# Editing a helical minibinder against a LysR family regulator

This site poses a problem of mixed chemistry. A few hydrophobic side chains lie among arginines, glutamines and exposed backbone, so a binder has to cover the greasy spots while accommodating the polar groups around them. The target is a LysR family transcriptional regulator from Cytophagaceae, possibly just one domain of it.

Target sequence: MLLRQLEYIIAVDTERSFTRAADRCCITQPTLSQQIRCLEAHLNIEIFNRQQVPVVPTLEGQLILEKARGIVAEVRALEQFARQLNRKELAVYNLEAV

Starting binder: GLRERLAELSRRVREAADNLAGDSEDVRDVREYVDGFLAAIEAGDADQVDYYQDDVANVFLSVKDPDLVAGIDGILQLMDQAYKTLRAL

In silico complex, binder last:
């Protein structure tokens, strides 16, 4: 399971479209669809409804997307914190609190 | 130019859909969606182009036959190039 696969399903949920999500992620639509296929096989869950355009999640997919958004937010927070540790201001103020 | 490339890509999409093996419901659905996609390309209707491309992607996600997976993947590659060419006009 890859972090970018979670970002892709979040983009599809936001755009309600595989095609527009791929554009937003700066990849091709077939690459996006292949990654979603791999993620769904890995989780053994259909995240998106196969029968509908505009694209919508399944009930299980909504729960997976909620978790995925939480994971992506924590990764972004970690990256932001690391950038702050590289700045003089954070290194001065907060090393003891960790 | 871009119009000539779009016409070539449209022809390749049609050929790839026609070359899908068998007569399953999935094959018939892809061919129907490709027909809609090509009509939307000709009309310059970008919203309908997105719609039919997403329809084919839904079939791709559902299909289990490896030969059909490969065939539909090829069609999606050509559709993506055609979509991007249309947007560049």

The 89-residue binder meets the target mainly through helices 3 and 4. All structures here are modelled, and every verdict on binding comes from a calculation on the predicted interface, with nothing measured. Each mutant is built on and compared with the template, the best design so far.

## L76F

L76F is predicted to bind far worse. The leucine on helix 4 rests against the target's P30, whereas the phenylalanine mutant cannot be placed on the target with confidence. A rigid ring may be too bulky here, though there is no reliable model to check this against.

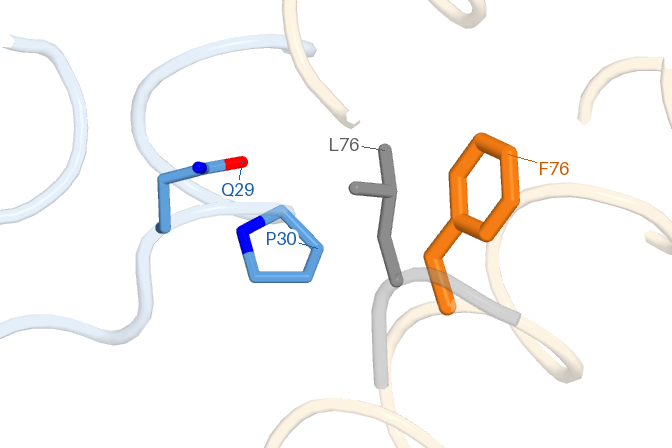
L76F beside target Q29 and P30, with the old side chain in gray, the new one in orange and target residues in blue. The close-ups each come from a single predicted structure, whose polar contacts are dashed; the text goes by what most predictions agree on, which may be fewer bonds.

## F60H

With F60H, computed binding goes up, and this mutant becomes the template. The phenylalanine on helix 3 lies across the target's S33, Q34 and R37. Histidine gives up that packing and keeps only the backbone hydrogen bond to R37.

Elsewhere, binder Q53 gains a hydrogen bond to target Q29, while binder L61 and Y83 lose theirs to target R50 and D23, respectively. These mixed changes do not clearly explain the gain.

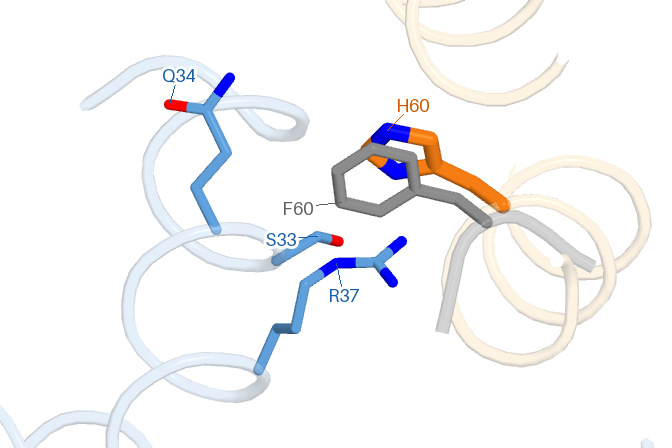
F60H with target S33, Q34 and R37.

## Y51E

Y51E is a much poorer predicted binder. The tyrosine on helix 3 covers V53 in a target loop, and with glutamate no dependable complex emerges. Putting a charge where a ring meets a hydrophobic side chain is a plausible cause.

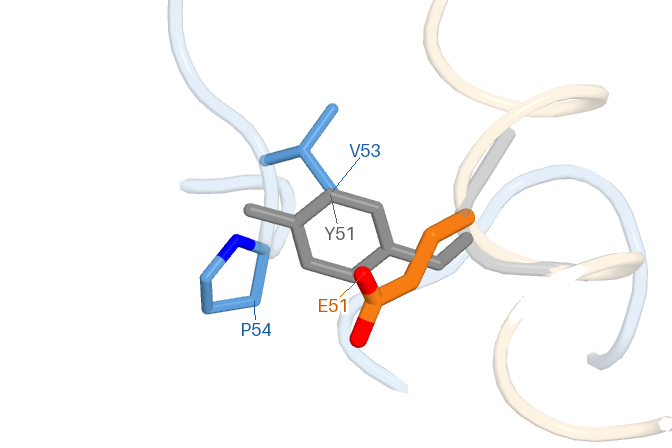
Y51E near target V53 and P54.

## D55F+D73N+Y83R

Together, D55F+D73N+Y83R are predicted to be helpful, and all three enter the template. On helix 3, D55 only grazes the target's V53, while phenylalanine packs against it. On helix 4, R83 keeps the tyrosine's contact with target T19 and adds a salt bridge to target D23. N73 loses the aspartate's hydrogen bond to target Q34, and binder D50 lets go of target T19 and R20.

Better cover for the valine and a complementary charge both make chemical sense, but no single edit can take the credit.

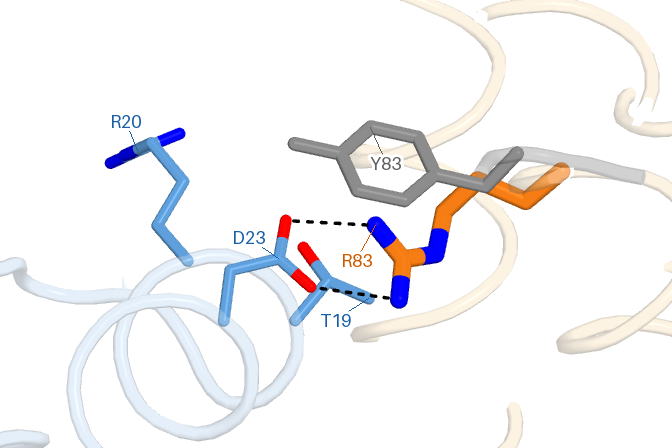
Y83R with target T19, R20 and D23.

## H60F

The reversion H60F is predicted to bind better and is carried forward. Phenylalanine again spreads over the target's S33, Q34 and R37, keeping the backbone hydrogen bond. That packing is a tempting explanation, yet the opposite swap was also favored earlier. The preference may therefore depend on the three intervening edits.

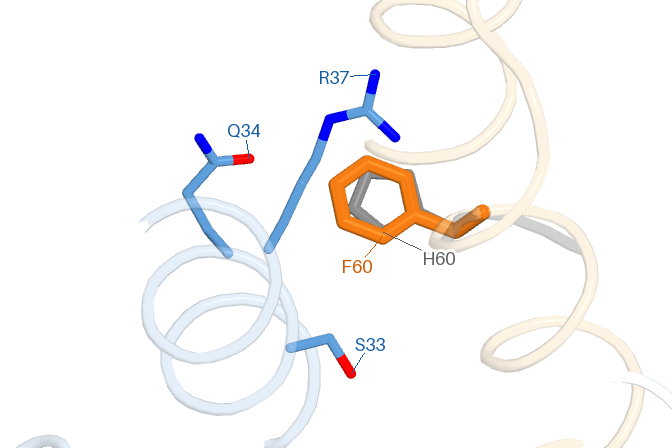
H60F against target S33, Q34 and R37.

## R14K

R14K leaves computed binding about the same, so the template stays. Neither side chain makes a lasting target contact from helix 1, and the charge is conserved. A salt bridge appears between binder R87 and target D23, without evident benefit.

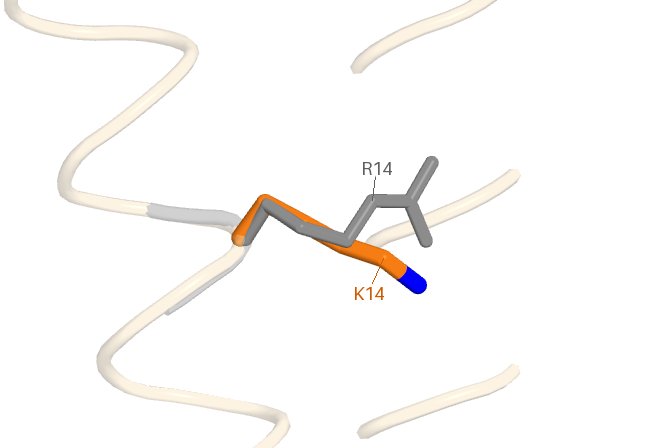
R14K, with no target residue close enough to draw.

## Q53M+P66E+V69A

The combination Q53M+P66E+V69A is predicted to be harmless but no improvement, and is not kept. On helix 3, Q53 touches target T19 and hydrogen-bonds to target Q29. Methionine leaves T19 and packs on Q29, with a hydrogen bond involving backbone, while binder D80 loses its hold on Q29.

On helix 4, E66 gains a salt bridge to the target's R37, but shortening V69 to alanine removes most of its packing on that arginine. Gains and losses may cancel.

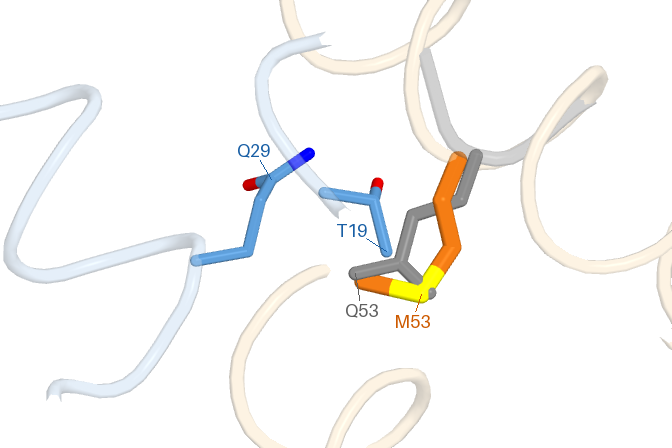
Q53M beside target T19 and Q29.

## P66E

P66E alone makes no appreciable difference to predicted binding and is set aside. The proline has no persistent target contact, and glutamate again pairs with the target's R37. An exposed salt bridge often barely repays the cost of displacing water, which may be the case here.

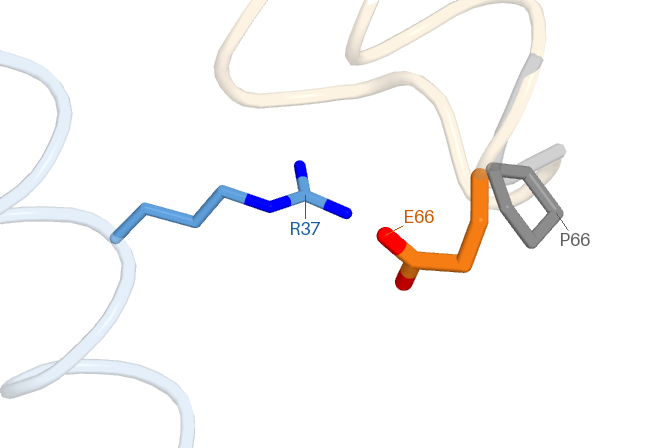
P66E and target R37.

## D50E+F55M+D80F

Computed binding goes down with D50E+F55M+D80F. On helix 3, the longer E50 reaches the target's T19 and forms a salt bridge with its R20, and M55 still packs on target V53. On helix 4, F80 lies against target T28 and P30 but loses the aspartate's hydrogen bond to the backbone of target Q29.

Leaving that backbone without its partner could be costly, although the three edits cannot be separated.

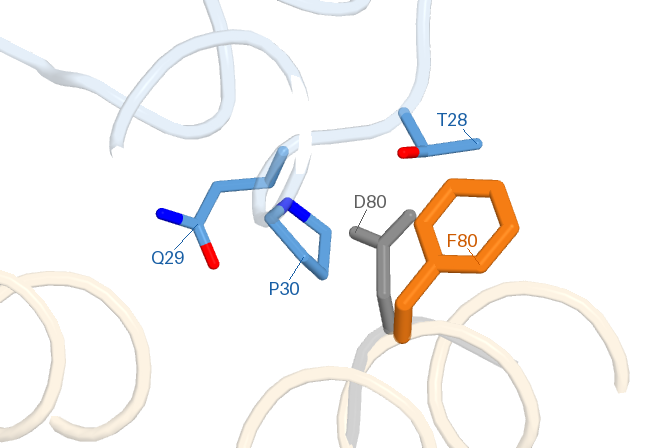
D80F with target T28, Q29 and P30.

## F60L

F60L is predicted to be very harmful. Leucine retains the backbone hydrogen bond to the target's R37 but loses the ring's packing on target S33, Q34 and R37. Next door, binder L61 loses contact with target I36.

Histidine also lacked that packing and fared well in an earlier template, so its loss is unlikely to be the whole story. A flat aromatic ring may suit this spot in a way a branched side chain does not.

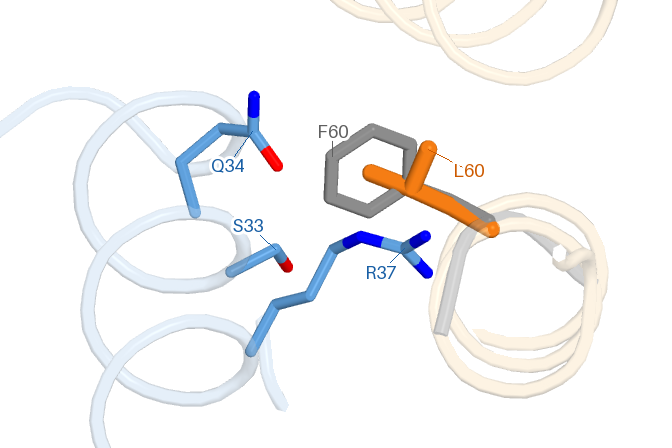
F60L beside target S33, Q34 and R37.

## S62A

Predicted binding holds steady with S62A, which is not adopted. At the end of helix 3, serine and alanine both touch the target's R50, suggesting that the hydroxyl adds little.

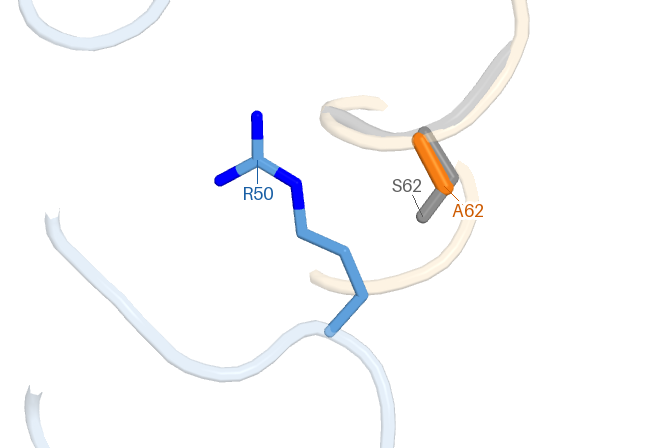
S62A next to target R50.

## A7P

A7P is predicted to bind about as well as the template, which is retained. Neither residue engages the target from helix 1. Proline usually strains a helix, however, and an unchanged interface prediction says little about folding stability.

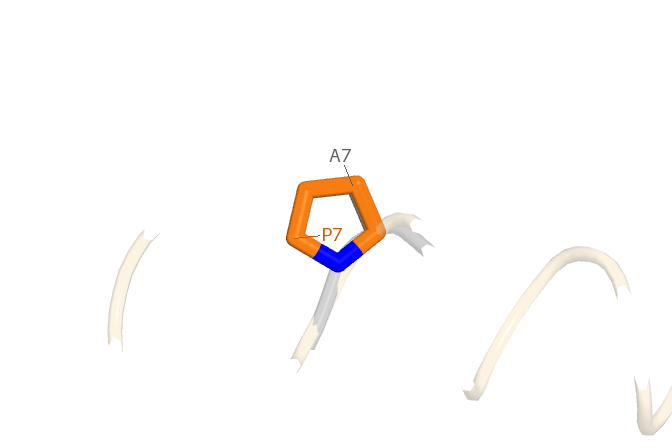
A7P, with no target residue near enough to show.

## F55R+S62A+N73D

For F55R+S62A+N73D, computed binding is essentially unchanged, and the template stands. R55 still packs on the target's V53 and adds a hydrogen bond to the backbone of target Q51. A62 keeps its contact with target R50, and D73 restores the hydrogen bond to target Q34.

Arginine's aliphatic stem can plausibly stand in for the ring, though the accompanying edits could mask a cost.

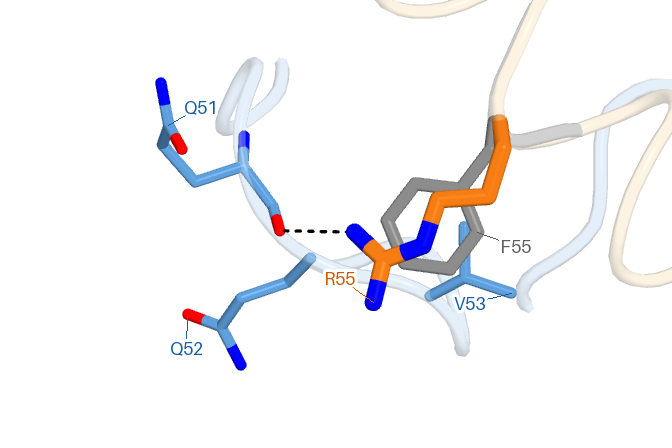
F55R with target Q51, Q52 and V53.

## V13T

V13T is neutral for predicted binding and is left behind. Threonine adds a hydroxyl while keeping valine's shape, and neither makes sustained contact with the target from helix 1.

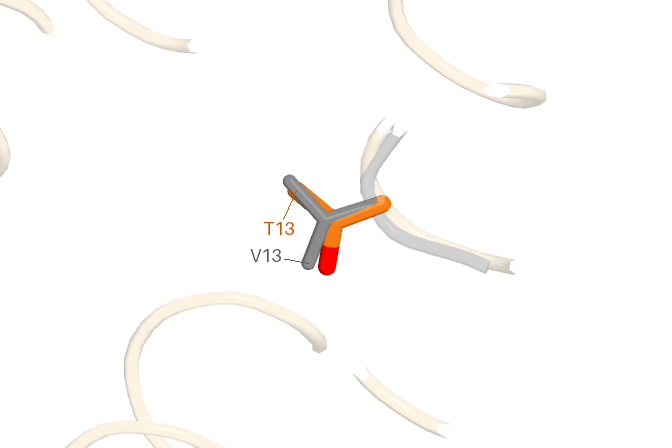
V13T, with no target residue within drawing range.

## D50E+N58F+R83Q

D50E+N58F+R83Q is predicted to bind much worse. E50 again pairs with the target's R20. On helix 3, N58 touches target R50 and hydrogen-bonds to the backbone of target Q52. Phenylalanine trades that bond for broad packing on the target's F18, N49, R50, Q52, V53 and V55. Q83 loses both target T19 and the salt bridge to target D23, although binder R87 picks up D23.

The extra packing does not rescue this mutant. The lost polar interactions or crowding by the ring may be responsible, and D50E cannot be cleared either.

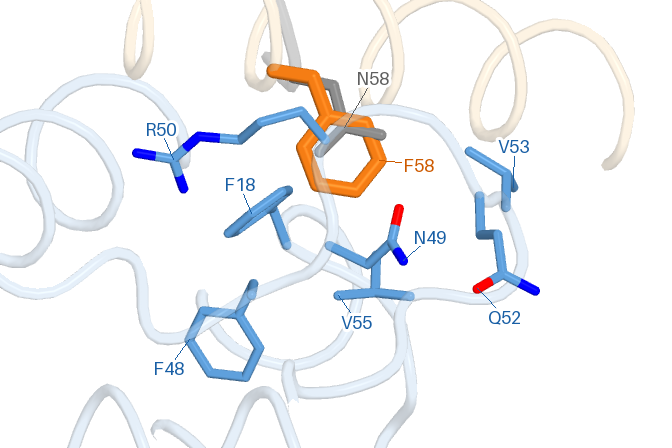
N58F among target F18, F48, N49, R50, Q52, V53 and V55.

## D50Q+F60L+L61A

Computed binding falls steeply with D50Q+F60L+L61A, and no trustworthy bound arrangement is found. In the template, D50 scarcely reaches the target, but L61 nestles among the target's F18, I36, R37 and R50. Alanine would probably leave a gap there. F60L is already strongly disfavored alone, so the cost of the other edits is unknown.

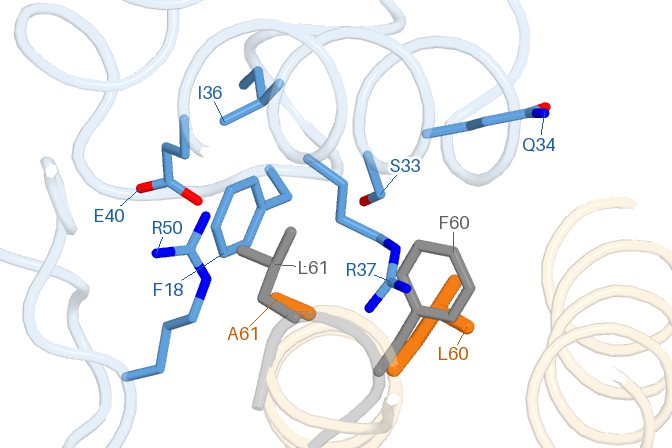
L61A and F60L with target F18, S33, Q34, I36, R37, E40 and R50.

## The resulting design

The best design is the template left by H60F, which differs from the start only by D55F+D73N+Y83R. It is predicted to bind far better than the starting binder, with a confidently modelled interface.

Final binder: GLRERLAELSRRVREAADNLAGDSEDVRDVREYVDGFLAAIEAGDADQVDYYQDFVANVFLSVKDPDLVAGINGILQLMDQARKTLRAL

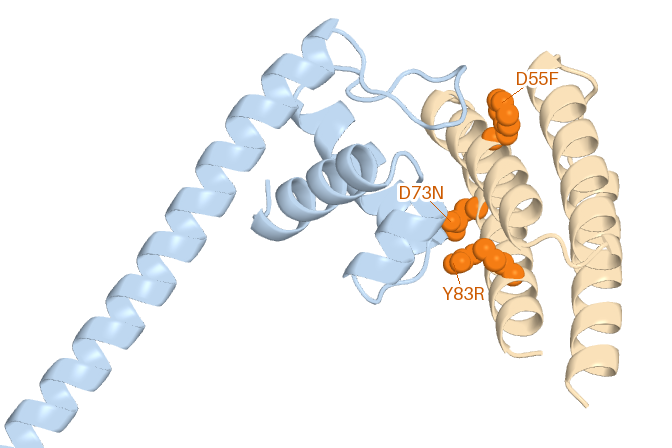
The final complex, with the target in pale blue, the binder in pale orange and side chains that differ from the start as orange spheres.

## What this target wants

The predictions favor hydrophobic cover from helix 3. Binder position 60 wants an aromatic ring against target S33, Q34 and R37, preferably phenylalanine in the final context. Binder A57 and L61 cover target F18, while Y51 and a large side chain at 55 cover target V53. On helix 4, leucine at 76 suits target P30.

Around this packing, the favored design keeps short polar side chains that bond to target backbone: binder D54 to F18 and T19, N58 to Q52, and D80 to Q29. It also places binder R83 opposite target D23. These roles are inferred from the models, since none of these residues is tested by a single edit.

The predictions argue against glutamate at binder position 51, leucine at 60 and phenylalanine at 76, and less certainly against phenylalanine at 58 or 80. An added salt bridge to target R37 and the edits to helix 1 bring no computed gain.